Scientist: How can a small protein grip a surface where arginines, acidic side chains and hydrophobic patches lie close together? That is the problem posed by this site on a HIRAN domain-containing protein from Neisseria.

The target sequence is: MRDNIYTVYNGKEYRVVRRNGYARLISNDAIDLKNGFTEREPEANLNPRIFFKMVSPEEVGDVYGIVTYCIYQGYEFPITREESNRLYVLQSGCTITMPLELLNRLGFSQVEKGVFEKKIKKEEADLVYEKKTLITDFFD

The starting minibinder is: FHRFPFEFYSFHEVLRILGRHANDFSPEDLVEFWSSLSKGQRKELLKRFPRLFRRVIRRLRSR

Colleague: Every structure and binding outcome we discuss is computed, not measured.

Scientist: Give a verdict on R3G with G19R: tighter, looser, or the same binding?

Colleague: Much tighter, as predicted, so this becomes the best design so far. The binder's loop residue Arg3 pairs with target Glu41 but sits against positive Arg40; Gly3 instead makes a backbone hydrogen bond to Arg40. In the binder's first helix, Arg19 reaches target Val111 and forms a salt bridge with Glu112, which glycine only grazes. Either mutation could be responsible, and the pose also shifts.

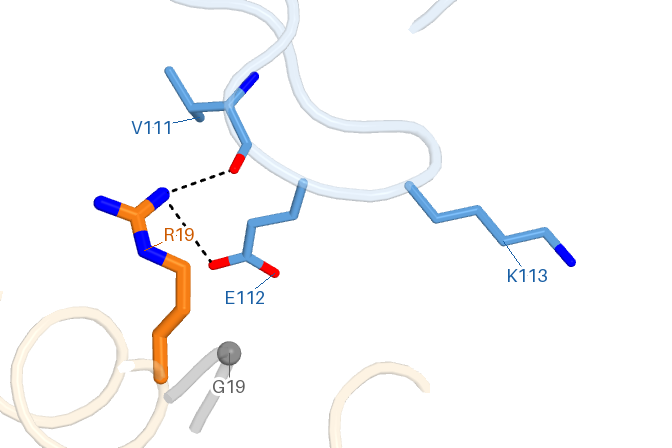
G19R beside target Val111, Glu112 and Lys113, with the old residue gray, the new orange and the target's blue. Dashes in these pictures mark polar contacts in a single prediction; a bond that most other predictions lack is treated as absent in the text.

Scientist: Is binding impaired by adding F8A?

Colleague: Not at all; predicted binding is enhanced, and the mutation stays. The binder's loop gives up Phe8's packing against target Leu46 and Ile50, but its Phe4 gains a backbone hydrogen bond to target Arg40, and its Glu7 settles against target Arg24. A smaller residue may let the loop seat better.

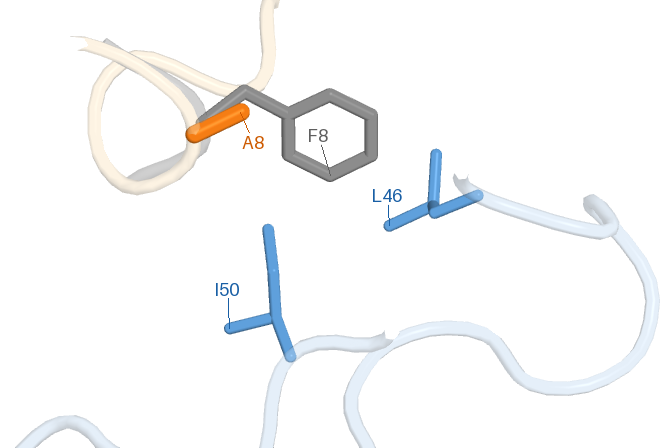
F8A with target Leu46 and Ile50.

Scientist: True or false: G3E makes it a weaker binder.

Colleague: False; modelled binding barely shifts, and Gly3 stays. Glutamate keeps the backbone hydrogen bond to target Arg40 while approaching negative Glu41. A new salt bridge from binder Lys39 to target Asp137 may offset that repulsion.

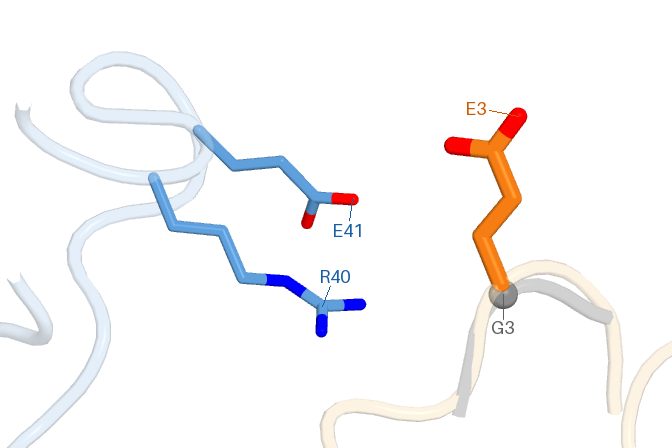
G3E with target Arg40 and Glu41.

Scientist: Tighter, looser, or the same for P5K with E7M?

Colleague: Far looser, by prediction. Binder Pro5 only brushes target Arg40, but binder Glu7 forms salt bridges with target Arg24 and Arg40. The mutant cannot be placed reliably. Removing an acid and adding a base near arginines is a plausible cause, though the effects aren't separated.

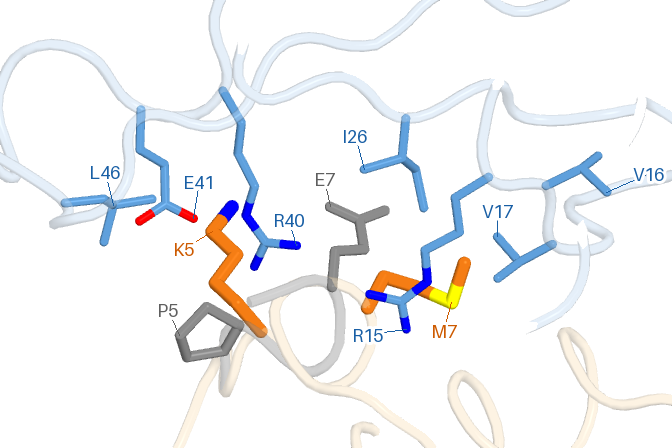
P5K and E7M laid onto the earlier pose, near target Arg15, Ile26 and Arg40.

Scientist: Does E7Y alone impair binding?

Colleague: Yes, the predicted impairment is severe. Binder Glu7 lies against target Ile26 and Ile50 while pairing with the arginines; with tyrosine, no dependable pose emerges. A bulky, neutral ring probably cannot replace that charge.

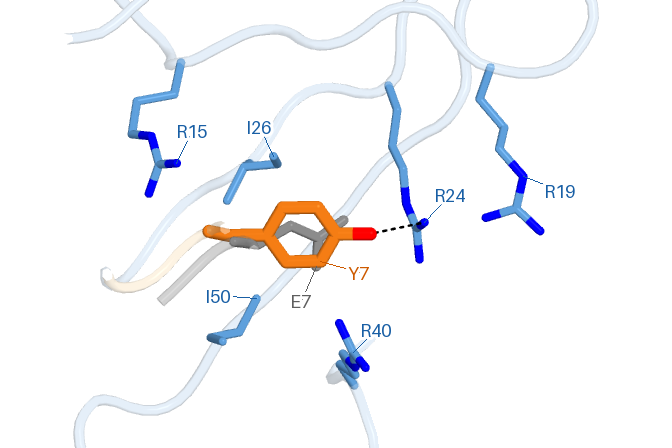
E7Y among target Arg24, Ile26, Arg40 and Ile50.

Scientist: True or false: F4Q weakens binding.

Colleague: True, it is predicted to weaken. Binder Gln4 only skims target Leu46 and Asn47, and the backbone hydrogen bonds from binder positions 3 and 4 to target Arg40 disappear. Binder Pro5 gains packing while Glu7 loses some, suggesting that phenylalanine helps set the loop's shape.

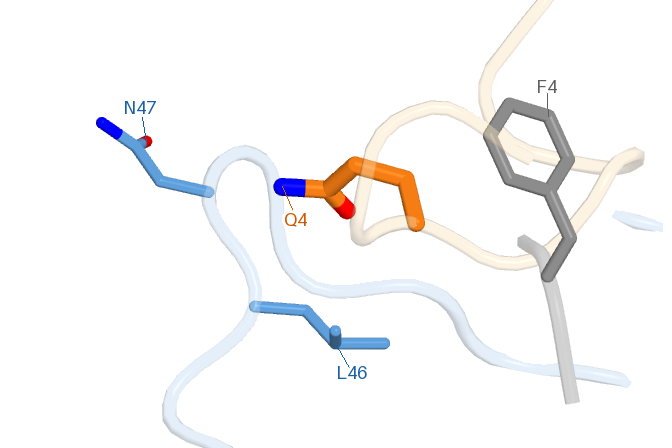
F4Q near target Leu46 and Asn47, with the old binder laid onto the new pose.

Scientist: What is the verdict on E7Y with H12R?

Colleague: Much looser in the prediction, with a different pose. Binder Tyr7 leaves the arginines for target Ile135 and Asp137. Binder Arg12, in the first helix, loses histidine's contacts with target Asp3 and Thr80 and scarcely reaches Gln91. E7Y is damaging alone, so it could account for this.

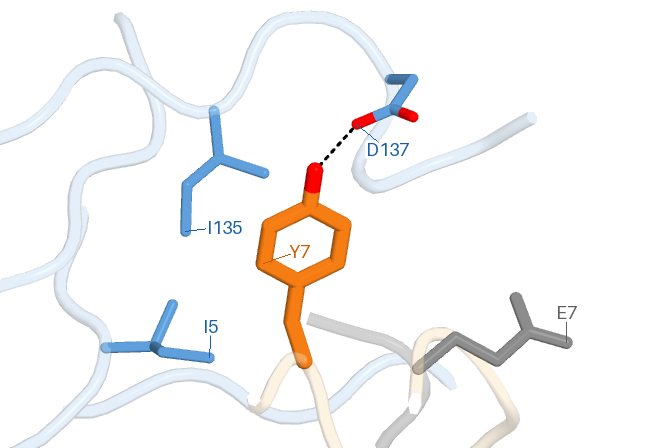
E7Y near target Ile5, Ile135 and Asp137, with the old binder laid onto the new pose.

Scientist: Is binding impaired by H12R on its own?

Colleague: No, computed binding is preserved, though His12 stays. Arginine still rests against target Asp3 and Thr80, replacing the hydrogen bond to Asp3 with a salt bridge. Hydrogen bonds lost elsewhere, to target Arg18 and Gln91, may cancel any gain. This points to tyrosine as the double mutant's problem.

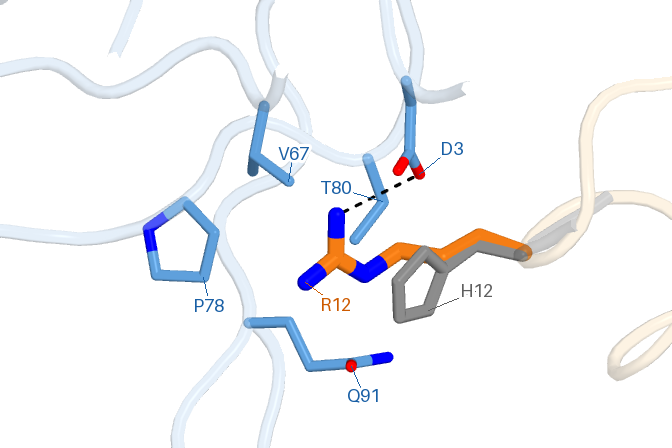
H12R with target Asp3, Thr80 and Gln91.

Scientist: True or false: E7K gives a weaker binder.

Colleague: True, far weaker as modelled. The salt bridges to target Arg24 and Arg40 vanish, and the binder adopts another pose, with its Lys7 near target Arg18, also positive. The arginine patch presumably repels the reversed charge.

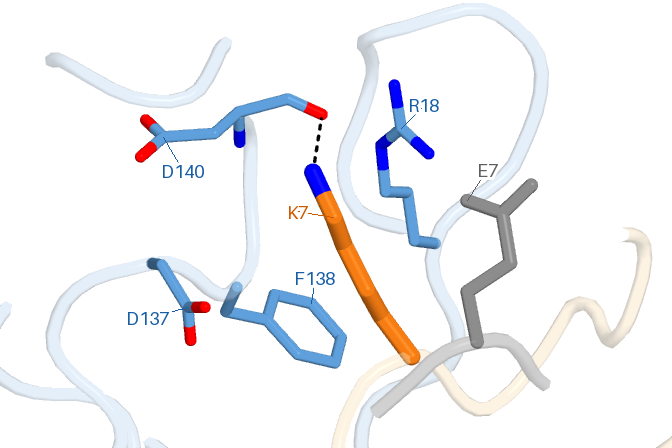
E7K near target Arg18 and Asp137, with the old binder laid onto the new pose.

Scientist: Is S10H tighter, looser, or the same?

Colleague: Far looser, the prediction says. Ser10, just before the binder's first helix, nestles against target Asp3. Histidine makes only glancing contacts along the target's N-terminal segment, and binder Glu7 loses its packing against target Arg24. There may be too little room for a ring.

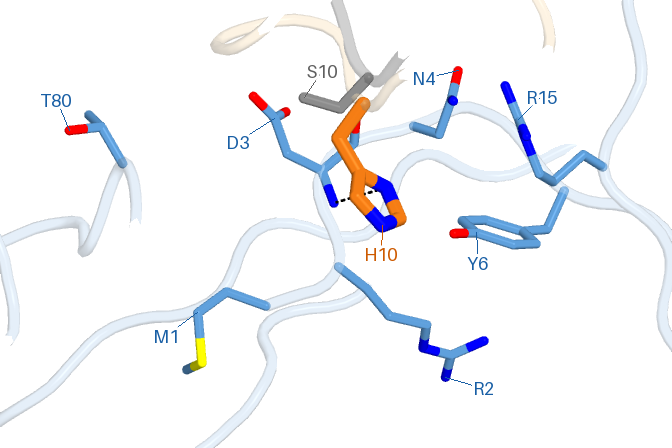
S10H beside target Met1, Arg2, Asp3, Asn4 and Tyr6.

Scientist: Does R42M impair binding?

Colleague: Yes, predicted binding is impaired. Arg42, in the binder's third helix, lies near target Arg18, so methionine, which hardly touches that residue, should relieve repulsion. The local contacts don't explain the result, although binder Arg48 does lose its salt bridge to target Glu112.

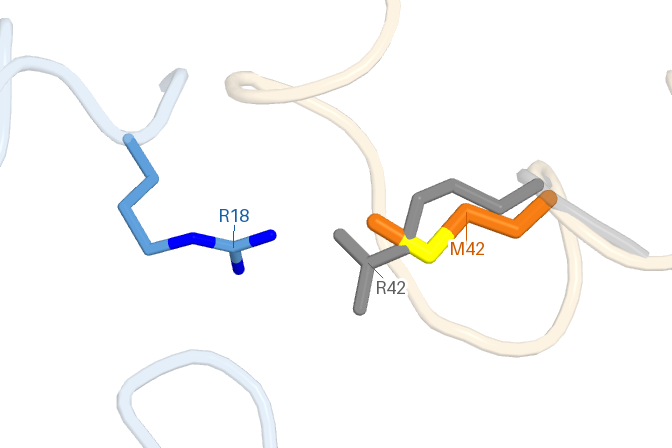
R42M beside target Arg18.

Scientist: True or false: R16P makes the binder weaker.

Colleague: False; it is predicted to bind more strongly, and becomes the best design so far. Arg16, in the binder's first helix, presses against target Arg81. Proline keeps the packing without the like charge, which may outweigh its usual cost to a helix. Binder Lys39 also gains a salt bridge to target Asp137, and binder Arg48 packs against target Glu112.

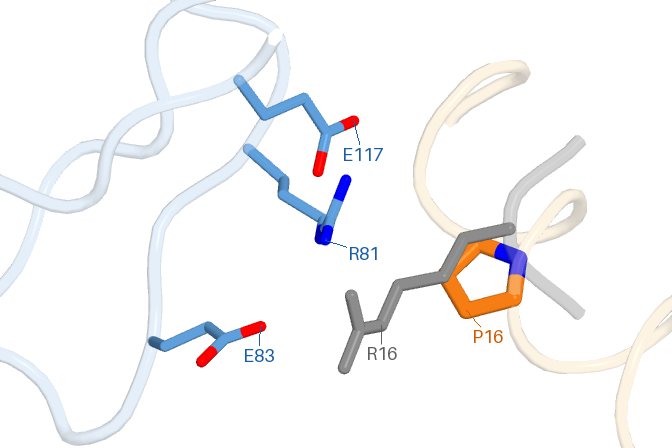
R16P with target Arg81, Glu83 and Glu117.

Scientist: Your verdict on H12E?

Colleague: Looser, as computed. Glutamate still touches target Thr80, but trades histidine's hydrogen bond to target Asp3 for an encounter between negative charges. Since arginine is tolerated, this position seems to suit a hydrogen bond donor.

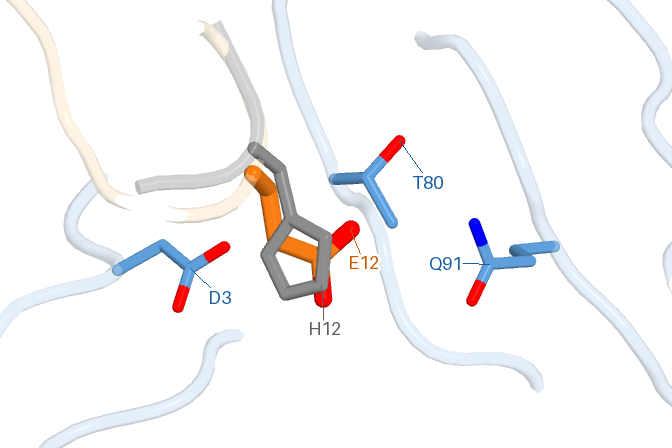
H12E with target Asp3, Thr80 and Gln91.

Scientist: Is binding impaired by F11I?

Colleague: Yes, greatly, in the prediction. Phe11, in the binder's first helix, only grazes target Asp3 and Asn4, and isoleucine makes no consistent contact, so direct interactions explain little. Contacts with target Arg24 and Arg18 are lost elsewhere, hinting that the ring supports the binder's own structure.

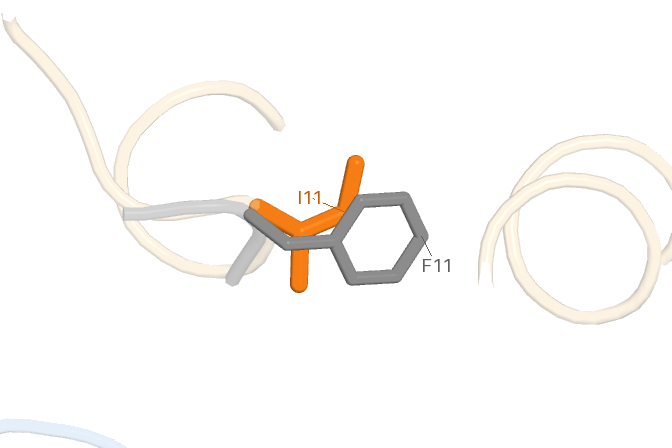
F11I, with no target residue close enough to draw.

Scientist: True or false: F4Y with S35D weakens binding.

Colleague: True, modelled binding weakens. Asp35, in the binder's second helix, keeps the backbone hydrogen bond to target Arg18 and adds a bond to Asn20. Binder Tyr4 turns to target Leu46 and Asn47, and the loop loses its backbone bonds to target Arg40. The resemblance to F4Q implicates position 4, without isolating it.

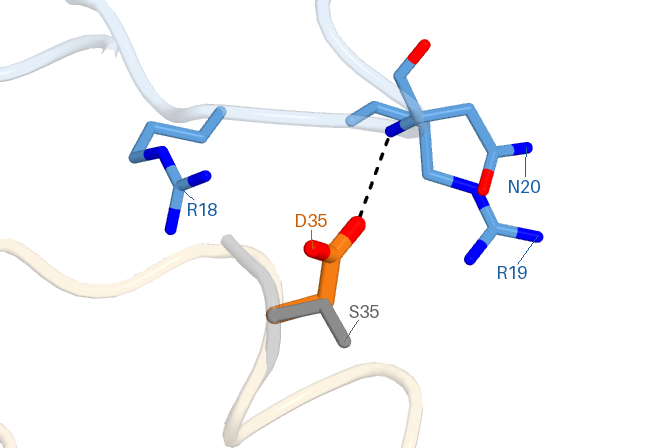
S35D with target Arg18, Arg19 and Asn20.

Scientist: With Pro16 now in the binder, is E7Y tighter, looser, or the same?

Colleague: Much looser again, by prediction. This time tyrosine stays in the site, keeping the backbone bond to target Arg15, touching Val17 and Ile26, and hydrogen bonding to Arg24. Those contacts apparently cannot make up for glutamate's salt bridges.

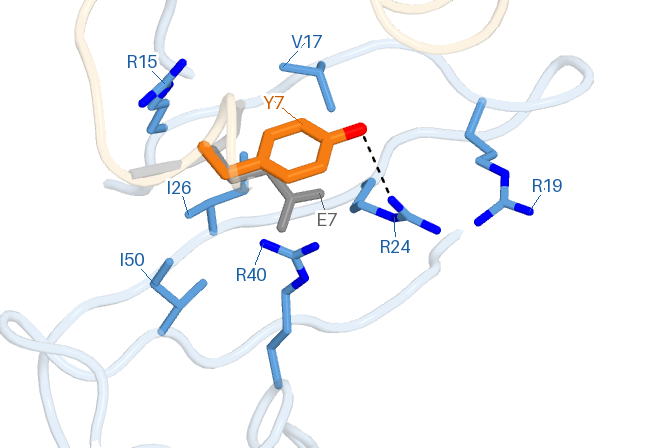
E7Y among target Arg15, Val17, Arg24, Ile26 and Arg40.

Scientist: Does E7D impair binding?

Colleague: No, it is expected to be preserved, and Glu7 stays. Aspartate retains the salt bridges to target Arg24 and Arg40 and the packing against Ile26 and Ile50. Charge appears to matter more here than exact length.

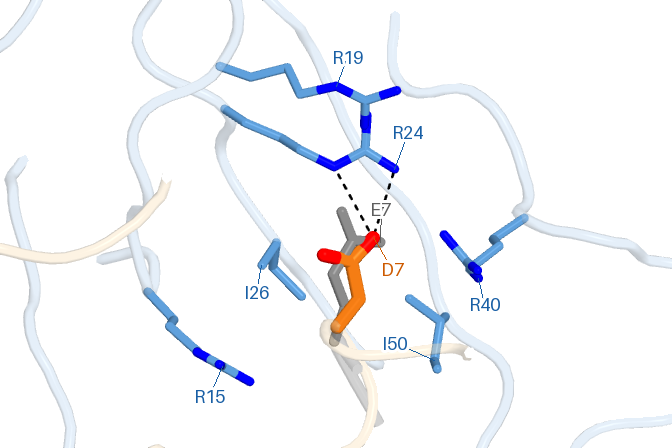
E7D among target Arg24, Ile26, Arg40 and Ile50.

Scientist: True or false: R19L with Q41K makes a weaker binder.

Colleague: True, far weaker as predicted, with no trustworthy pose. Leucine cannot form binder Arg19's salt bridge to target Glu112, and lysine puts a charge where Gln41, in the binder's third helix, rests on hydrophobic target Ile5. Either could be at fault.

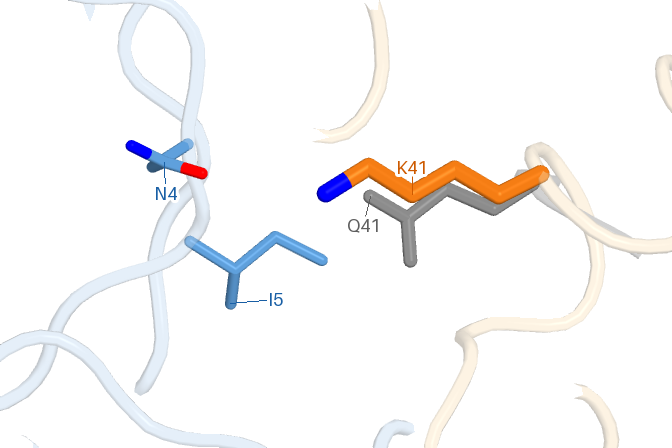
Q41K laid onto the earlier pose, beside target Asn4 and Ile5.

Scientist: Which design ranks best overall?

Colleague: The one carrying R3G, F8A, R16P and G19R. It is predicted to bind far better than the start, with a confidently modelled interface.

Its sequence is: FHGFPFEAYSFHEVLPILRRHANDFSPEDLVEFWSSLSKGQRKELLKRFPRLFRRVIRRLRSR

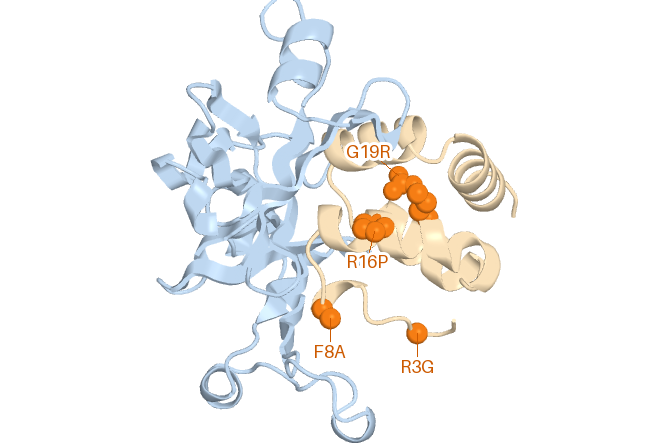
The final complex, with the target pale blue, the binder pale orange and side chains that differ from the start as orange spheres.

Scientist: So what does this target want from a binder?

Colleague: Most clearly, the predictions favor an acid at binder position 7, glutamate or aspartate, facing target Arg24 and Arg40. The surrounding loop holds on through backbone hydrogen bonds, from binder Gly3 and Phe4 to target Arg40, and from binder Glu7 and Tyr9 to target Arg15. Small residues are favored at binder positions 8 and 10, and phenylalanine at 4 and 11.

Along the first helix, they favor histidine or arginine at 12 against target Asp3, and uncharged proline at 16 against target Arg81. Arginine at 19 suits target Glu112, though that evidence comes only from paired mutations. Farther along, binder residues 35 to 37 make backbone bonds to target Arg18, while binder Glu32, Lys39 and Arg48 pair with target Arg19, Asp137 and Glu112, respectively.

In the binder, the predictions argue against a neutral or positive residue at 7, an acid at 12, bulk at 10 and methionine at 42. They also caution against replacing Phe4 or Phe11 just because their rings make little contact with the target.